# Fitting an antibody to the helical face of a BolA protein

The surface our antibody covered was mostly helical, with loops at its margins. It offered a hydrophobic patch of methionine, proline and leucine, some exposed backbone, and a rim of polar and charged side chains. It belonged to a BolA family protein from Alteromonadaceae, and the sequence here may be a single domain of that protein.

Target: MSINQTIQDMIINEITDAQVTVNNVGNGHFSLVVTAQAFVGKNMLAKHKLVLSAIAPLMTGPSAPVHAIDNLKTMLPTP

Starting antibody Fv: VH: QVQLVQSGAEVKKPGASVKVSCKASGYTFTIHKISWVRQAPGQGLEWMGWILPAFGNTSYNQKLQGRVTMTTDTSTSTAYMELRSLRSDDTAVYYCARSKRGRRGAFAYWGQGTLVTVSS VL: DIVMTQSPDSLAVSLGERATINCKSSQSLYDSASGKQYLTWYQQKPGQPPKLLIYWGSTRASGVPDRFSGSGSGTDFTLTISSLQAEDVAVYYCQSHNWFSSTFGQGTKLEIK

Modelled complex:
Amino acid sequence: MSINQTIQDMIINEITDAQVTVNNVGNGHFSLVVTAQAFVGKNMLAKHKLVLSAIAPLMTGPSAPVHAIDNLKTMLPTP
Amino acid sequence: QVQLVQSGAEVKKPGASVKVSCKASGYTFTIHKISWVRQAPGQGLEWMGWILPAFGNTSYNQKLQGRVTMTTDTSTSTAYMELRSLRSDDTAVYYCARSKRGRRGAFAYWGQGTLVTVSS
Amino acid sequence: DIVMTQSPDSLAVSLGERATINCKSSQSLYDSASGKQYLTWYQQKPGQPPKLLIYWGSTRASGVPDRFSGSGSGTDFTLTISSLQAEDVAVYYCQSHNWFSSTFGQGTKLEIK
Repeated sequence: MSINQTIQDMIINEITDAQVTVNNVGNGHFSLVVTAQAFVGKNMLAKHKLVLSAIAPLMTGPSAPVHAIDNLKTMLPTP
Repeated sequence: QVQLVQSGAEVKKPGASVKVSCKASGYTFTIHKISWVRQAPGQGLEWMGWILPAFGNTSYNQKLQGRVTMTTDTSTSTAYMELRSLRSDDTAVYYCARSKRGRRGAFAYWGQGTLVTVSS
Repeated sequence: DIVMTQSPDSLAVSLGERATINCKSSQSLYDSASGKQYLTWYQQKPGQPPKLLIYWGSTRASGVPDRFSGSGSGTDFTLTISSLQAEDVAVYYCQSHNWFSSTFGQGTKLEIK
């Protein structure tokens, strides 16, 4: 399973209604766009922490496949 | 249905190593952490660490970090916990466990346990 | 490291009476991003693995009887059994967890008086 697919699957596992776009920038850097109903009523910091917490295991350790999320965009779904 | 099935009981001498297996089924093995918890006879639960199978990320209880290694074989959906330099106080039942989706660290699924006895 | 302290160590309660078990953590278990208390309760009977009872401080796991309830926030949490049944004789554990690690309380043995 690719790192991009793993990131996507782990976010959906923690945020069940999420739609996730993953862009691999290289050298363990990624950009993410996450759309989820779970973001309603949350400020930007809370939304970003929710996403980052879902993939925190992939960022653990010196050889972790994810070193940084360069850009993170958190969006509400359109009705 | 999520199932975690562990290897059988082991008897070891002090100084040896033990490797306990935990075969997982009923879910996507690669994206769920497998945690290991042990319980000495008549004692409480002690968290040992976790492994994320997809890329082998680990986090260990610092009290055990020099002696424990967790690995996985994704082709067989099996997690392993190896404890080295065994001492008599490592005698315990060893469990593998997994949290339910979206419930970080709340272990809903447990293996049946593996008794490891360390005696001279 | 978070230290989890349960009280009492053991408890004897008459059938049909209320049992109360307390758990205190050395640090707040509230996560402002998720709005959840990362405190979990387990029941363990002899010869069995632990069984999940309560997560997020107060949410009952599927199949857990209504007589089990969890309350509290921050550092102080309580498990309550409103009317003790014979099958509730067990050891109860609280657990804290974060992204990297987990810590169990020492356990509380519940017996029938």

Every structure was predicted, and every change in binding was a computer model's assessment of those structures, with nothing measured. I'll mark the antibody's heavy and light chains with H: and L:, and leave target residues without a prefix. Numbering runs sequentially along each chain rather than following an antibody scheme.

At the start, H:W50, H:L52, H:F55 and H:N57, in the second heavy-chain loop, gathered around target P57 and L58. H:K33 also met P57, while H:I31 and H:R101 reached the helix bearing N13. On the light chain, L:A33 sat by A46 and K49, and L:W99 lay against S53 and A56. Each candidate was built on the running best and compared with it.

## H:N57Q/H:T58D

Predicted affinity decreased with this pair. H:N57 had hydrogen-bonded to the backbone of target P57 and T60. Glutamine stayed against both and reached P65, but made no such bonds, perhaps because its extra methylene carried the amide too far. H:58 only grazed T60 as either residue, though the new charge could also have mattered. The starting design remained the running best.

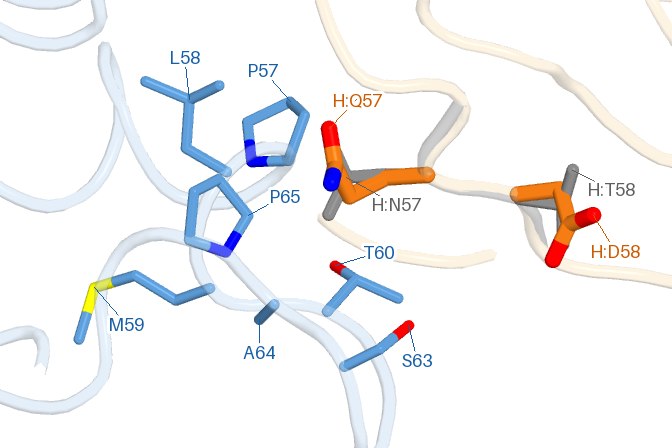
H:N57Q/H:T58D near target P57, T60 and P65, with old side chains in gray, new ones in orange and target residues in blue. Here and below, any dashes link polar atoms that lie close in one sampled model; a bond that most other predictions lack is treated as absent in the text.

## H:L52G/H:N57V

Here predicted affinity decreased sharply, and the candidate was dropped. H:L52 had rested on target M10, P57 and L58, next to the hydrogen bonds of H:N57. The new complex could not be placed reliably, so I can only reason from chemistry: glycine removed a hydrophobic side chain, and valine had no amide to offer the backbone.

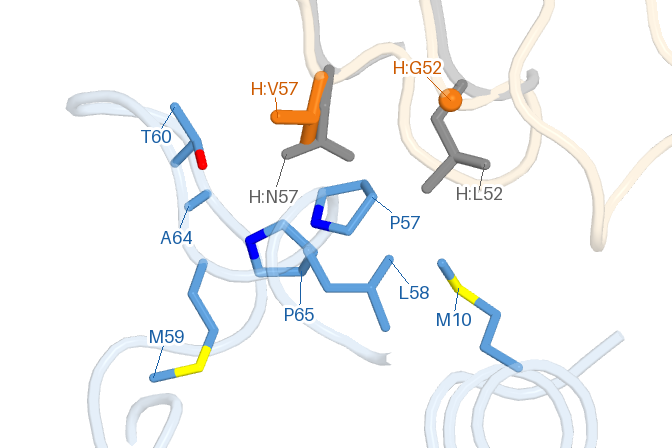
H:L52G/H:N57V with target M10, P57, L58 and T60.

## H:H32S/H:N57I

This candidate brought a large decrease in predicted affinity and was set aside. Isoleucine touched target L58, T60 and P65 without replacing asparagine's hydrogen bonds. Nearby, H:W50 lost T60 and H:L52 lost P57, suggesting that the loop as a whole sat less snugly. Serine at H:32 also gave up histidine's faint contact with N13.

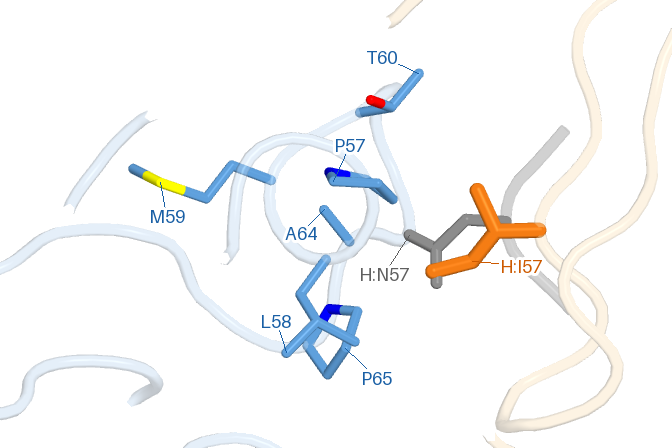
H:N57I beside target P57, L58, T60 and P65.

## H:T30Q/L:S34D

Predicted affinity was essentially unchanged. H:T30 had only brushed target M1, and glutamine found no lasting partner. L:S34 had skimmed K42 and L50, while aspartate skimmed just K42, with no salt bridge despite the opposite charges. Both positions seemed peripheral, and neither substitution was kept.

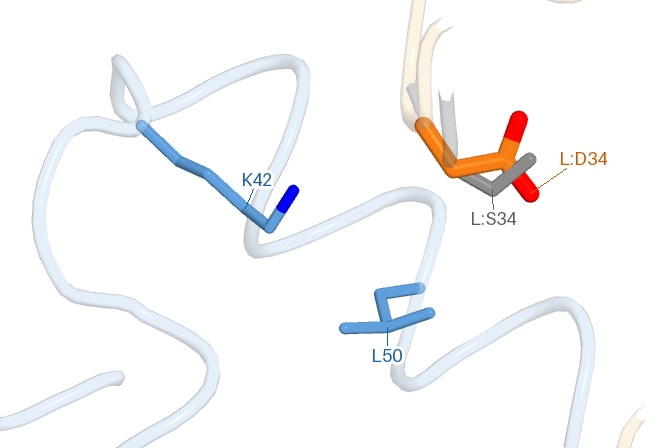
L:S34D near target K42 and L50.

## H:R101K/L:A33G

With these substitutions, predicted affinity increased. Lysine at H:101 stayed against target N13 but lost arginine's hydrogen bonds to the backbone of I12 and N13. Glycine at L:33 gave up contact with A46 and K49 while keeping its backbone hydrogen bond to K42.

So where was the gain? Next door, L:S32 formed a hydrogen bond to K49. Removing a methyl group may have let the loop settle differently, though I can't separate that from the heavy-chain change. This candidate became the running best.

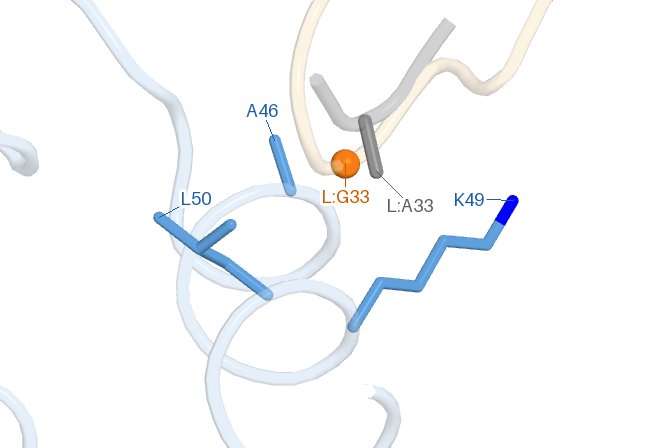
L:A33G alongside target A46, K49 and L50.

## H:K33L/H:T58V

Predicted affinity increased, and both substitutions were carried forward. The contacts alone didn't explain it: H:33 still lay on target P57, and H:58 still grazed T60. Leucine plausibly suited proline's nonpolar ring better than lysine, whose charge is costly to shield from water, but the valine may have contributed too.

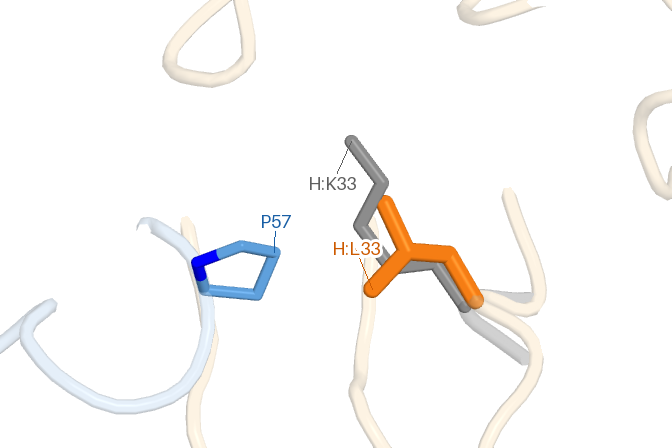
H:K33L against target P57.

## H:L33P/L:N98D

The result was a decrease in predicted affinity, so the running best stood. Proline at H:33 still touched target P57, L:98 had no consistent partner before or after, and H:N57 even gained a hydrogen bond to the L58 backbone. Those contacts gave no reason for the loss. Proline's constraint on the antibody backbone, or the added charge, might have been responsible.

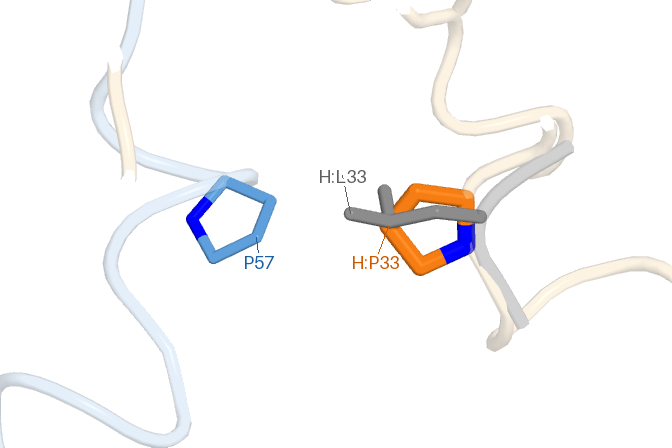
H:L33P next to target P57.

## H:I31V/H:F55R

Predicted affinity decreased steeply, and neither change was retained. H:I31 had spanned target D9, M10 and N13, whereas the shorter valine reached only M10. Arginine at H:55 kept I3, L58 and P65, lost T6, and hydrogen-bonded to the backbone of M1 and S2. H:N57 added a bond to the L58 backbone as well. My reading is that these polar gains could not repay thinner packing and a charge placed on a hydrophobic surface.

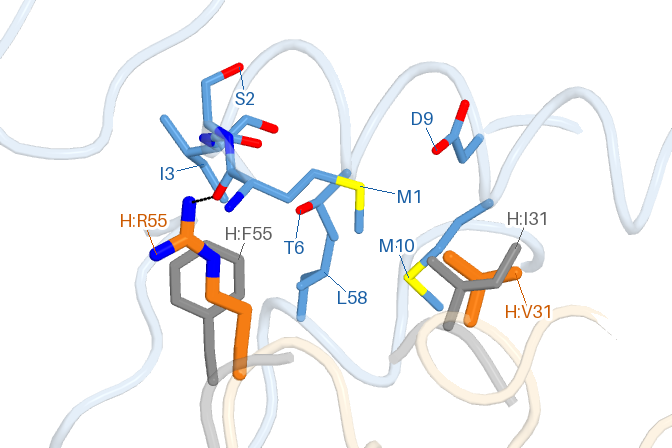
H:I31V/H:F55R among target M1, S2, I3, T6, D9, M10 and L58.

## H:L33F/L:G35K

A large decrease in predicted affinity ruled this pair out. Previously, H:L33 had contacted target P57 and L:G35 had lightly touched K42, but the candidate yielded no dependable binding geometry. Phenylalanine may have crowded the proline, or the new lysine may have been repelled by K42.

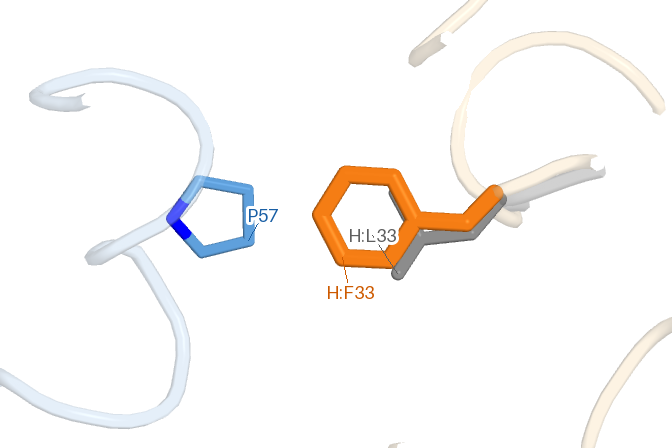
H:L33F with target P57.

## H:H32Q/L:G33D

For this candidate, predicted affinity decreased. Glutamine at H:32 turned a marginal contact with target N13 into a hydrogen bond, and aspartate at L:33 formed a salt bridge with K49. H:R104 also gained contact with P57 and a bond to the A54 backbone.

However, the backbone bond from L:33 to K42 disappeared, as did the bond from L:S32 to K49. The loop's earlier arrangement may have been worth more than the new charge pair. The running best stayed as it was.

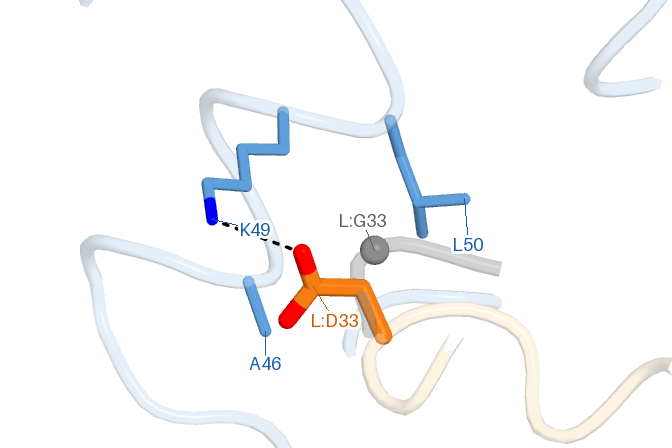
L:G33D near target A46, K49 and L50.

## H:I31L/H:N57D

Predicted affinity decreased greatly, and the candidate was discarded. With no trustworthy pose, we couldn't see what became of the H:31 contacts with target D9, M10 and N13, or the H:57 backbone bonds. Aspartate resembles asparagine in shape but lacks its hydrogen-bond donor, so it probably made a poor partner for backbone carbonyls. Leucine's different branching may have added to the cost.

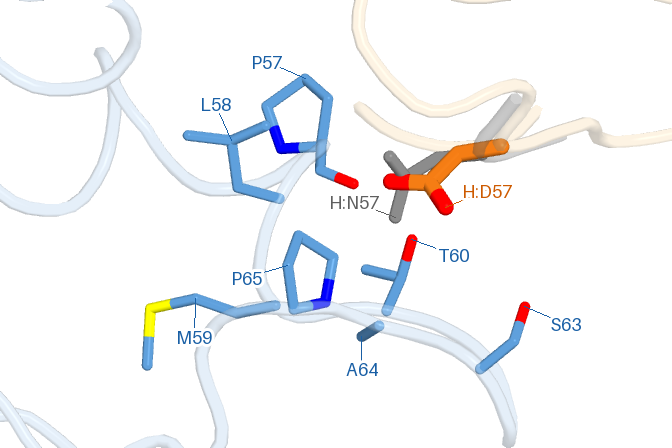
H:N57D beside target P57, L58, M59 and T60.

## H:L33W/H:N57D

This pairing also produced a large decrease in predicted affinity and went no further. Its placement on the target was uncertain. Both replaced residues had contacted target P57, so bulky tryptophan and charged aspartate may have disturbed the same small area. Their separate effects remained unknown.

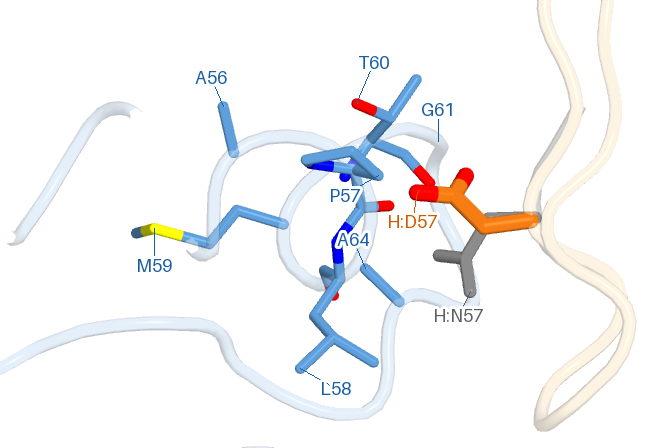
H:N57D, with the variant laid onto the earlier design's pose, near target P57, L58 and T60.

## L:S32Y/L:F100Q

Predicted affinity increased, making this the running best. Tyrosine at L:32 traded serine's hydrogen bond to target K49 for packing across L45, A46 and K49, while L:D31 gained a salt bridge to that lysine. The arrangement plausibly served both parts of lysine, its hydrocarbon stem and its charged tip.

Glutamine at L:100 lost phenylalanine's slight contact with T60, and L:W99 let go of S53 and P57. The pair came out ahead despite those losses, though neither substitution was tested alone.

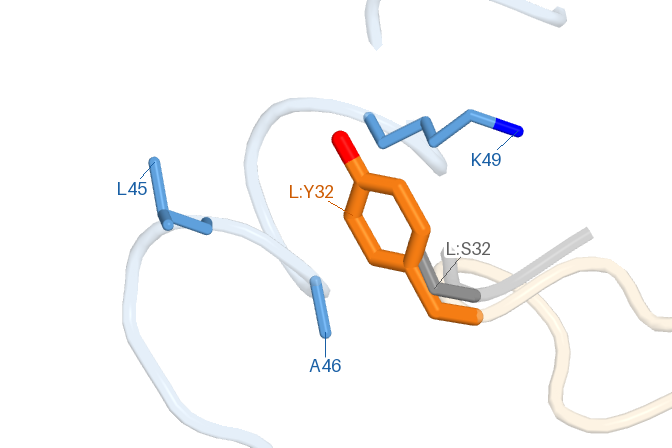
L:S32Y against target L45, A46 and K49.

## H:N57M/L:G33E

Here the decrease in predicted affinity was large, and the running best held. Methionine touched target P57, T60, A64 and P65 but lacked asparagine's backbone bonds. Glutamate at L:33 reached L45 and formed a salt bridge with K49, while the bond to K42 vanished and L:Y32 lost L45 and A46. At N13, H:H32 gained a hydrogen bond and H:G102 lost its own. New contacts had apparently displaced more useful ones.

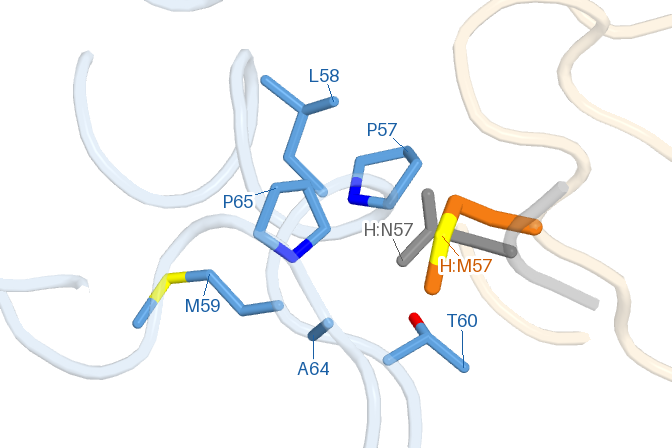
H:N57M among target P57, T60, A64 and P65.

## H:K101R/H:R104Y

Predicted affinity stayed about level, and the pair was not adopted. H:R104 had formed a salt bridge with target E14, lain against P57 and bonded to the backbone of S53 and A54. Tyrosine merely brushed S53 and P57. Arginine at H:101 exchanged lysine's packing on N13 for a hydrogen bond from its own backbone, while H:G102 lost its bond there. The contacts didn't explain why losing so much cost so little.

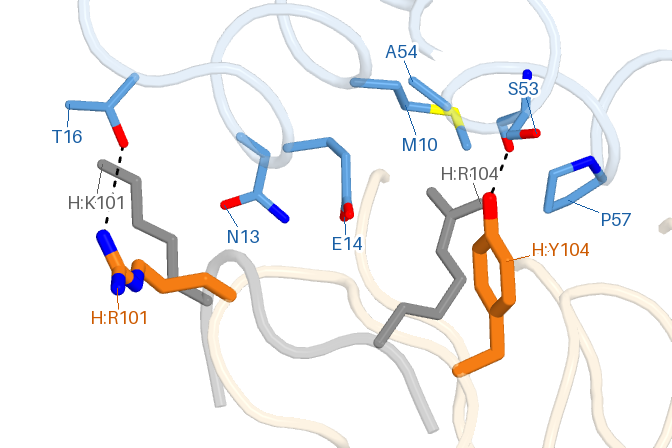
H:K101R/H:R104Y with target N13, E14, S53, A54 and P57.

## The design with H:K33L/H:T58V/H:R101K/L:S32Y/L:A33G/L:F100Q

The overall best combined these substitutions. Its interface was confidently modelled, and its predicted affinity had increased greatly over the start.

Final sequence: VH: QVQLVQSGAEVKKPGASVKVSCKASGYTFTIHLISWVRQAPGQGLEWMGWILPAFGNVSYNQKLQGRVTMTTDTSTSTAYMELRSLRSDDTAVYYCARSKKGRRGAFAYWGQGTLVTVSS VL: DIVMTQSPDSLAVSLGERATINCKSSQSLYDYGSGKQYLTWYQQKPGQPPKLLIYWGSTRASGVPDRFSGSGSGTDFTLTISSLQAEDVAVYYCQSHNWQSSTFGQGTKLEIK

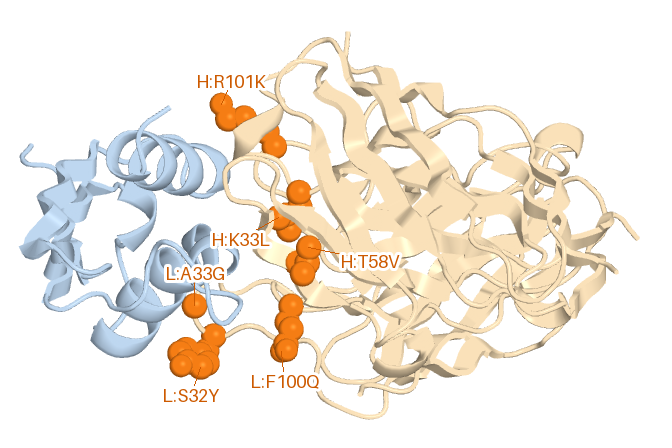
The whole final complex, with the target in pale blue, the binder in pale orange and side chains that differ from the start as orange spheres.

So what did this target want from a binder? Because substitutions came in pairs, my answer for any one position is an inference. The predictions favored hydrophobic cover over target M10, P57, L58 and their neighbors, supplied by H:I31, H:L33, H:W50, H:L52 and H:F55. Within that cover they favored a short, neutral amide at H:57, bonded to the backbone of P57 and T60. Every candidate replacing that asparagine had lower predicted affinity.

Around target K42 and K49, they favored glycine at L:33, an aromatic ring at L:32 and a negative charge at L:31. Toward N13 and E14, H:K101, H:G102 and H:R104 completed the interface, although that region seemed more tolerant of change.

The predictions argued against proline or large aromatics at H:33, trimming H:I31 or H:L52, placing a charge at H:55, and putting an acid at L:33. Above all, they favored preserving close packing and the backbone bonds at H:57 and L:33 over trading them for a new salt bridge or hydrogen bond.